Reading a minibinder interface on a zinc-finger domain

The starting design was a helical minibinder of 65 residues that laid its fourth helix across the target, a transcription factor zinc-finger domain-containing protein from Gammaproteobacteria.

Target sequence: MNCTSCNTGVLEPQFIDGMFPAHICNGCEGNWILVEDYVAWKEKNPAYPISEDATCEITDTEKALLCPQTGTIMRKLRISSSISHRLDYSVAVGGIWLDKGEWDLIKNGGLANSLNAVVTSQWQKNIRTNNSTENFVALYSEKFGDETYSKLKEIRNWLAEQPNKHELQAYLSAEDPYSAER

Starting design: MTIEELGKLNEKEQRKQLLKIIKKMYIKQGIMTEEEFENNPDYVDRKLDFFYEYFKMEYKKLLAQ

A model of the two together, with the target as the first chain:
Amino acid sequence: MNCTSCNTGVLEPQFIDGMFPAHICNGCEGNWILVEDYVAWKEKNPAYPISEDATCEITDTEKALLCPQTGTIMRKLRISSSISHRLDYSVAVGGIWLDKGEWDLIKNGGLANSLNAVVTSQWQKNIRTNNSTENFVALYSEKFGDETYSKLKEIRNWLAEQPNKHELQAYLSAEDPYSAER
Amino acid sequence: MTIEELGKLNEKEQRKQLLKIIKKMYIKQGIMTEEEFENNPDYVDRKLDFFYEYFKMEYKKLLAQ
Repeated sequence: MNCTSCNTGVLEPQFIDGMFPAHICNGCEGNWILVEDYVAWKEKNPAYPISEDATCEITDTEKALLCPQTGTIMRKLRISSSISHRLDYSVAVGGIWLDKGEWDLIKNGGLANSLNAVVTSQWQKNIRTNNSTENFVALYSEKFGDETYSKLKEIRNWLAEQPNKHELQAYLSAEDPYSAER
Repeated sequence: MTIEELGKLNEKEQRKQLLKIIKKMYIKQGIMTEEEFENNPDYVDRKLDFFYEYFKMEYKKLLAQ
């Protein structure tokens, strides 16, 4: 198989971590992994060792990649809410493409046992929810300042638990809640 | 059986011997049970193709020494 990422290397049969079968490009060192092989290995090795050698140069290819086996366009999926790198997933064959160093990122992130979960719709929905929350927090923290935002967050959480939330909000919003005198 | 011995067989025999090796290894390592191996012929065929590709690569390296 020709490499889908660099287009100059050849995907050679290898064993990732000396364990599960995969293909690795002899040029760019990207990895082609079938989920079926990863799952078979995972059931034998329920706790993967964490790689601590993680200062490798790591690439993340932004262009659309084709499945090495079918030539169909693969889906780019985020690995987690805390890892901005994306993997490419072939629905057609259940295959995953990782750029050089991204398997080490996954292991260092504590996700070595989660690779088959990462490609699910539920995992991707959870990432989108967390990413939207992080963006929203950053927006309001910058707009109001960290201290003010923290206080507003506490007030908001407290209000959410009150049975008369809407009346309390109305009171807080009034310029003068006793304004019969103004 | 060694890479060299396997390399001297024809393709049909190479695949037959590899299938035996893969089955023994996958069962011994707990990757598959014997029942799973027998009940999943398409998966087994894909693994045979992978290990045949791996074997051909390794045999070519051996011949280059």

On the binder's helix 4, F50 lay against target strand residues P13, F15, P21, A22 and H23. Around it, F51 met target F15, Y54 covered target P13 and F15, and M57 reached target E12 and P13. E53 touched target P13 and hydrogen-bonded to target H23. Earlier in helix 4, Y43, R46 and K47 faced an acidic patch on a target helix, E36 and D37, while binder loop residue I31 rested on target A40.

All structures and effects described here were computed, and none was confirmed by experiment. Each round edited the working design, meaning the best binder so far, and was compared with it.

1. Y26Q, Q29L, Y43K and F50S were together predicted to be very harmful. Y26 and Q29, on helix 2, had only grazed target P21 and K44, whereas Y43 had hydrogen-bonded to target D37 and F50 had covered the strand surface. The variant could not be placed reliably. Shrinking that central ring to serine was a plausible cause, and the starting design was retained.

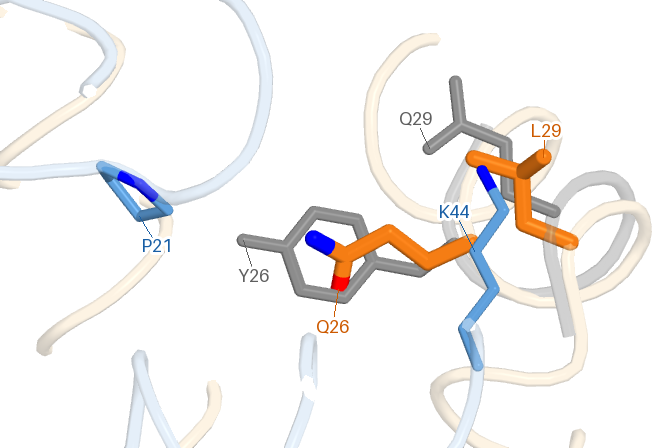
Q29L and Y26Q overlaid on the earlier pose, with old side chains gray, new ones orange, and target P21 and K44 blue. These views use one predicted model apiece and draw its polar contacts as dashes; the text goes by what most predictions agree on, which may be fewer bonds.

2. The predicted effect of Y43K, F50Y, F51E and E53Q was strongly negative, and they were dropped. No dependable binding position emerged. Glutamate put a charge where F51 had met the nonpolar ring of target F15, and lysine removed the Y43 ring from beside target E36; either might have been costly.

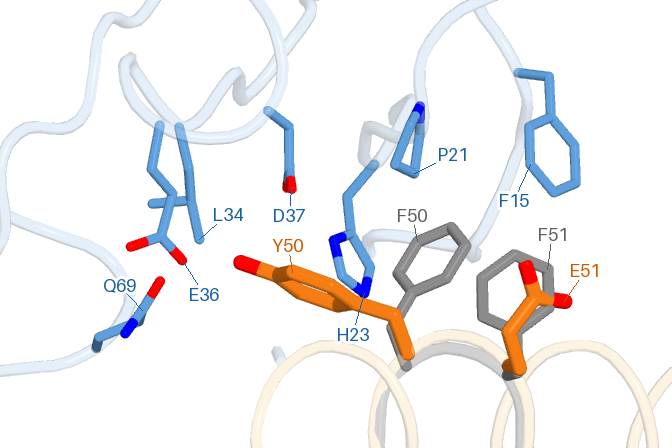
F50Y and F51E on the earlier pose, near target F15, P21 and H23.

3. Q29W, F50Y and F51L were expected to reduce affinity sharply, so the working design stood. The binder's placement became uncertain. A hydroxyl at position 50 may have suited the largely nonpolar strand surface poorly, though the lost ring beside target F15 and the added bulk near target K44 were also suspects.

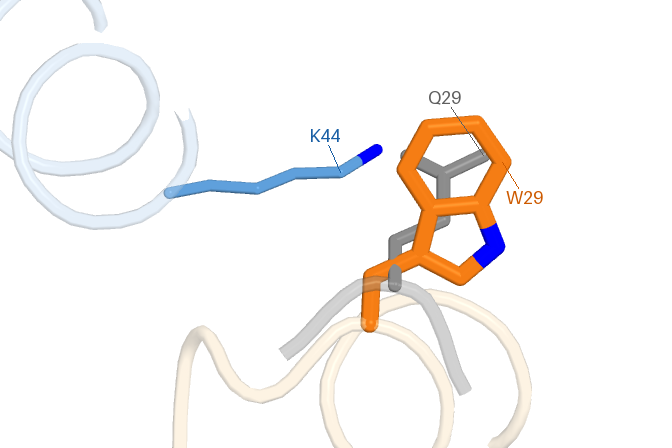
Q29W on the earlier pose, beside target K44.

4. K47H, F51W, E53G and Y54P had a large negative predicted effect and were discarded. K47 had formed salt bridges with target E36 and D37, which a mostly neutral histidine would replace poorly. Glycine and proline also tend to destabilize helices, perhaps explaining why no convincing complex was obtained.

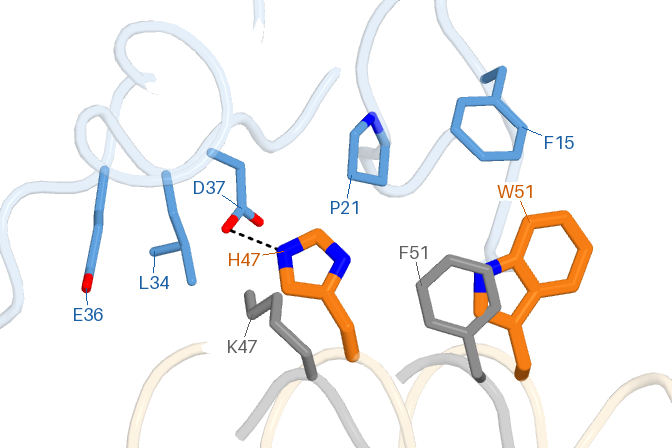
K47H and F51W with target F15, E36 and D37.

5. I22V, Q29E and F50W were predicted to be helpful, and all entered the working design. W50 kept the contacts with target P13, F15, P21 and A22, exchanged target H23 for Q14, and hydrogen-bonded to the target backbone at A22. Tryptophan offers a broader ring than phenylalanine and an NH donor. Where Q29 had brushed target K44, E29 lay against it and formed a salt bridge. Both gains probably mattered, while position 22 had no lasting target contact before or after.

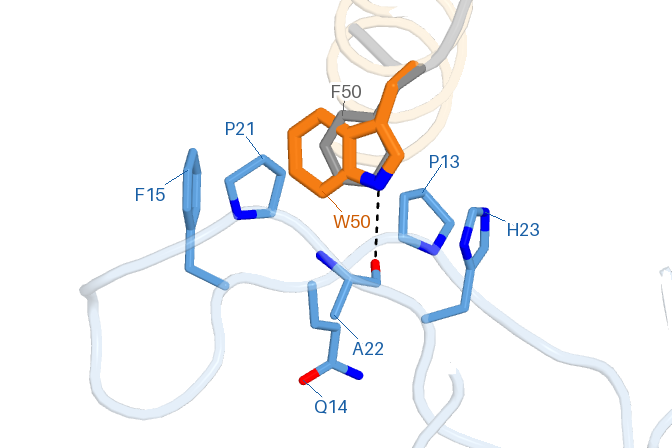
F50W among target P13, Q14, F15, P21, A22 and H23.

6. For R46A, K47R, E53R and Y54E, the predicted effect was strongly negative, and none was kept. Alanine could not continue R46's salt bridge with target E36, and glutamate replaced the Y54 ring over target P13 and F15. Disturbing the charged and nonpolar patches together may have been why the binder found no clear position.

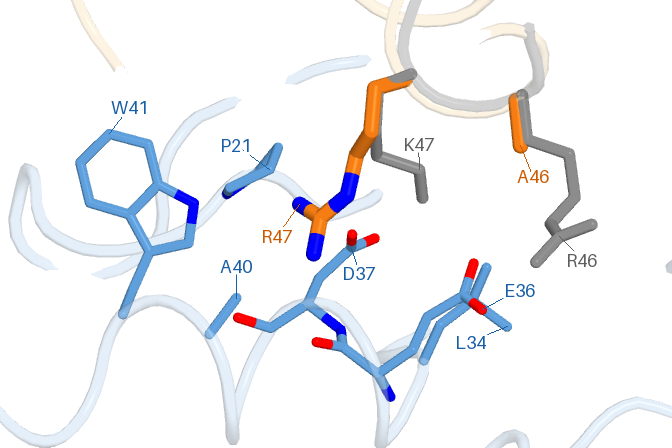
K47R and R46A on the earlier pose, near target E36 and D37.

7. E29P, R46K, K47M and E53N were expected to reduce affinity greatly and were set aside. The complex was poorly defined. Proline removed the charge that had paired with target K44, and methionine the charge facing target E36 and D37, suggesting a loss of electrostatic attraction.

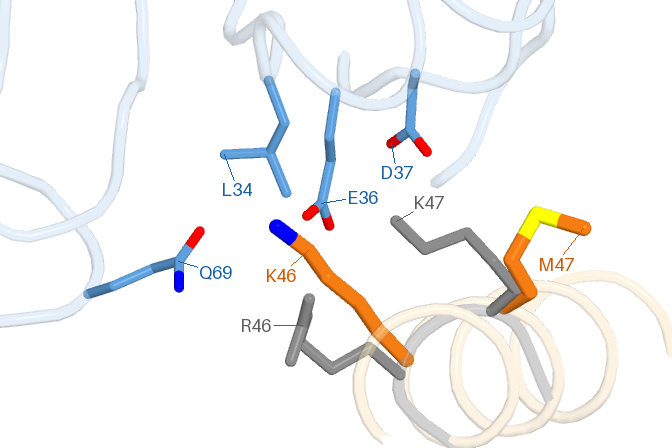
K47M and R46K on the earlier pose, facing target E36 and D37.

8. F37W, F51Y, K56Q and M57L were expected to enhance affinity and were carried forward. Y51 still met target F15, and L57 still met target E12 and P13, while binder positions 37 and 56 made no persistent target contact. Elsewhere, E29 gained contact with target W41, and K47 stopped lying closely against target D37 but kept its salt bridges. These small shifts did not clearly explain the gain.

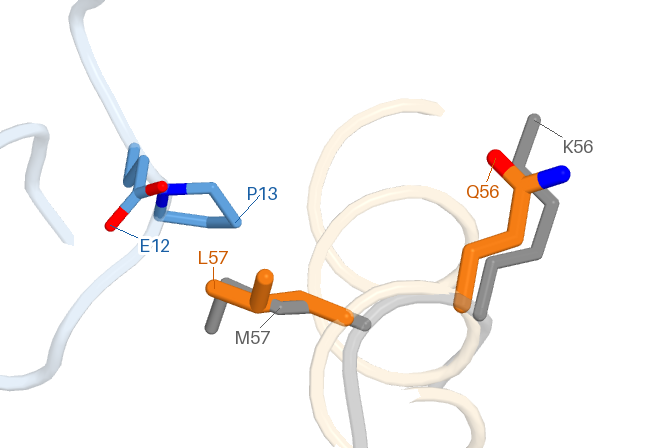
M57L and K56Q, shown with target E12 and P13.

9. K47G, W50V and Y54I were predicted to be very harmful, leaving the working design unchanged. Glycine removed the partner of target E36 and D37, and valine could supply neither W50's broad surface nor its hydrogen bond to target A22. With the Y54 ring gone too, probably too little remained to define a binding position.

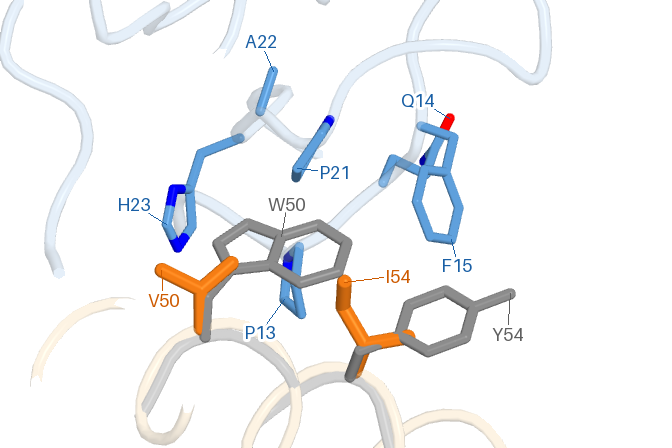
W50V and Y54I on the earlier pose, over target P13, F15 and A22.

10. I31E, Y54M and L57T gave a strongly negative predicted effect and were not adopted. I31 had by now nestled against target A40 and W41, a nonpolar site likely to disfavor a charge. Methionine and threonine may also have covered target P13 less well, but the modelled arrangement was too uncertain to tell.

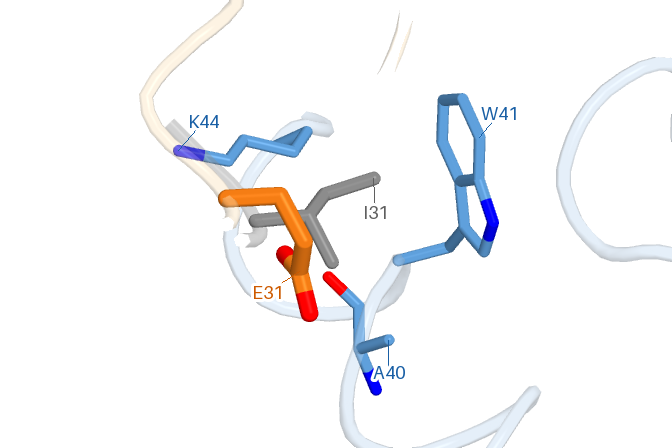
I31E on the earlier pose, near target A40, W41 and K44.

11. With R46K, W50F and L57N, affinity was expected to fall steeply, and the working design stayed. Returning to phenylalanine removed the hydrogen-bond donor for target A22, and asparagine put a polar group where leucine had met target P13. Since F50 had supported the starting interface, the reversion alone seemed unlikely to explain the loss of a reliable pose.

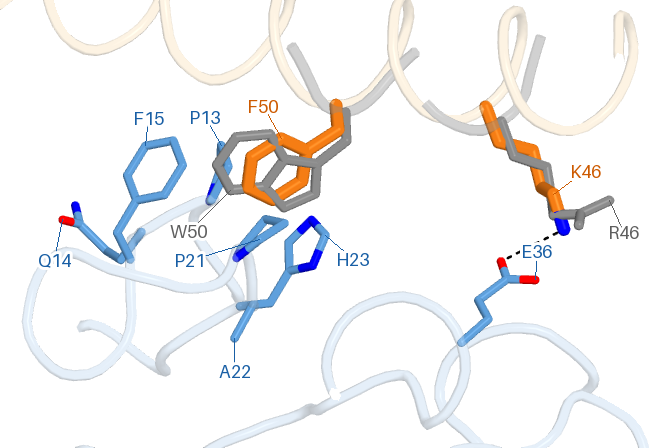
W50F and R46K with target P13, F15, A22 and E36.

12. R46K, K47I and L57M were predicted to be highly harmful and were left behind. No trustworthy placement was found. Methionine had served at position 57 before, so suspicion fell on the edits facing target E36 and D37, where isoleucine erased a positive charge and lysine replaced arginine's broad guanidinium group.

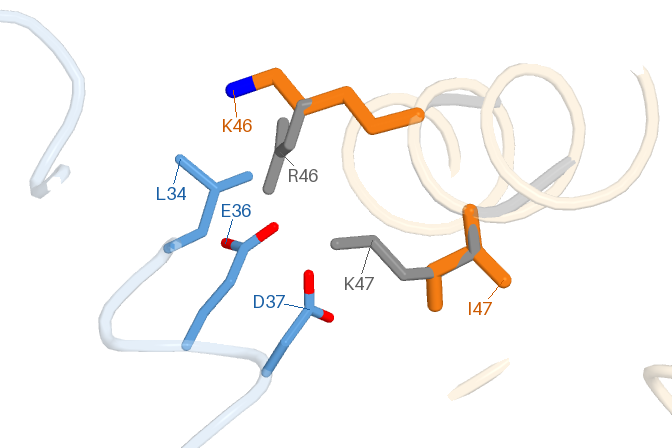
K47I and R46K on the earlier pose, beside target L34, E36 and D37.

13. M32A, E38D and E58Q were predicted to be harmless, with no clear benefit, and were not retained. These positions, in a loop, helix 3 and helix 4 respectively, had no sustained target contact in either form, which probably explained the tolerance. E29 lost its contact with target W41 at no evident cost.

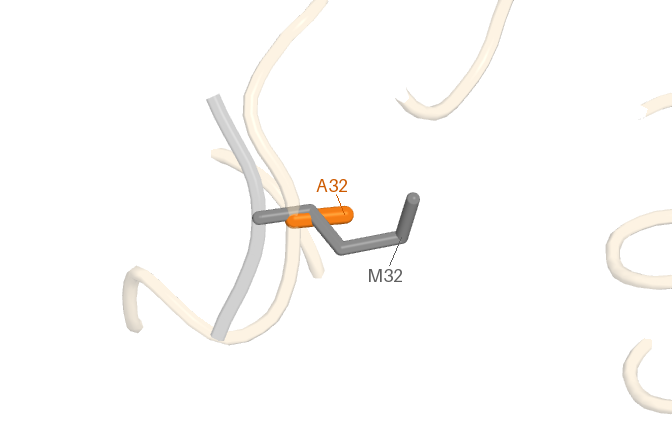
M32A, with no target residue near enough to be drawn.

14. The edits Y26D, E29I, R46K and Y54R had a strongly negative predicted effect and were dropped. In the working design, Y26 and E29 leaned on target W41, and E29 had a backbone hydrogen bond with target K44. The variant lacked a well-defined pose, possibly because charged side chains replaced the rings facing target W41, P13 and F15.

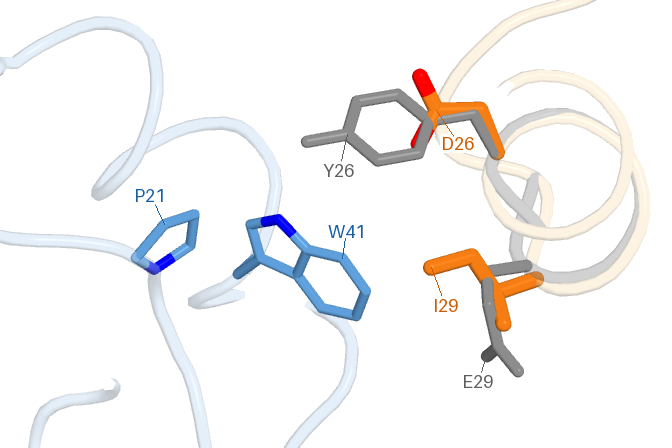
E29I and Y26D on the earlier pose, near target P21 and W41.

15. K47R, Y51F and L57M were expected to reduce affinity, so the working design was kept. R47 paired with target D37 but no longer with E36, suggesting that side-chain shape mattered as well as charge. F51 and M57 kept their predecessors' contacts. Although Y43 gained a hydrogen bond to target D37, E29 lost its contact with target W41 and its backbone hydrogen bond with target K44, and W50 fitted less closely against target A22.

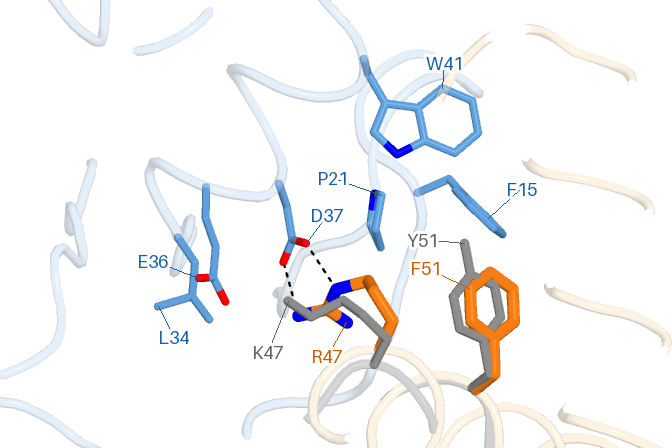
K47R and Y51F with target F15, E36 and D37.

16. The predicted effect of M25L, N40D and E58Q was positive, and they joined the working design. On helix 2, L25 lay against target W41 as methionine had, while binder positions 40 and 58 stayed without regular target contact. The branched, less flexible leucine may have fitted the ring better, but the unchanged contacts left the cause open.

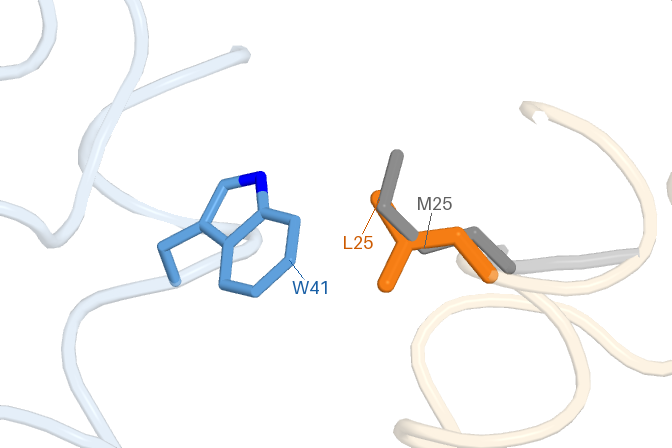
M25L beside target W41.

17. K24E, E29S and R46K were predicted to be very harmful and were not kept. E29 had touched target W41 and formed a salt bridge with target K44, but the short, neutral serine only skimmed K44. K46 preserved the salt bridge with target E36, and position 24 remained off the interface. Y43 also lost contact with target E36, and L57 with target P13, so the cost could not be assigned to serine alone.

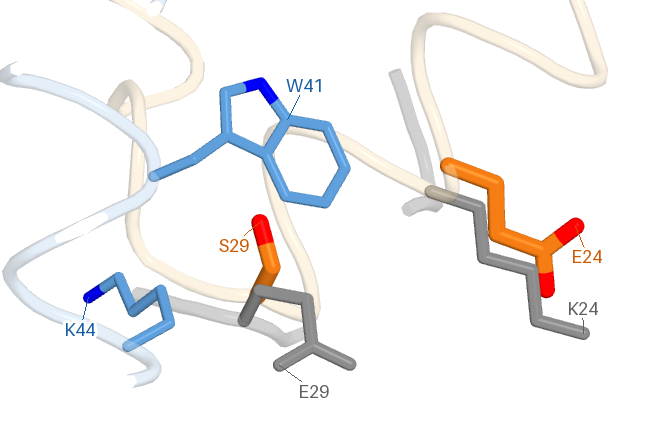
E29S and K24E, shown with target W41 and K44.

The best design overall came from round 16 and was predicted to be far better than the start, with a confidently modelled interface. It carried I22V, M25L, Q29E, F37W, N40D, F50W, F51Y, K56Q, M57L and E58Q.

Final design: MTIEELGKLNEKEQRKQLLKIVKKLYIKEGIMTEEEWENDPDYVDRKLDWYYEYFQLQYKKLLAQ

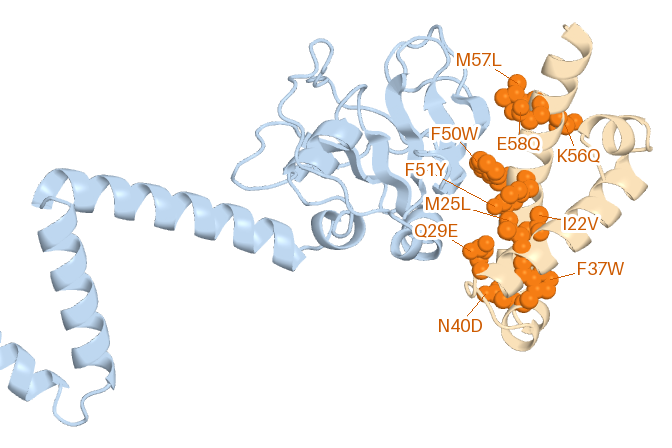
The whole final complex, with the target pale blue, the binder pale orange, and side chains differing from the start as orange spheres.

Because edits always came in groups, the preference at each position remained an inference. Over the target's strands, the predictions favored tryptophan at binder position 50, covering the surface around target P13, F15 and P21 and hydrogen-bonding to the backbone of A22. It was supported by aromatic rings at 51 and 54, leucine at 57, and E53 facing target H23. At target E36 and D37, they favored R46 and K47 beside Y43; every variant that altered these fared worse, even with charge preserved. Around target W41, they favored nonpolar contact from L25, Y26 and I31, with glutamate at 29 to pair with target K44. They disfavored sets of edits that shrank position 50, put charges against nonpolar patches, removed salt bridges, or introduced glycine or proline into the contacting helices.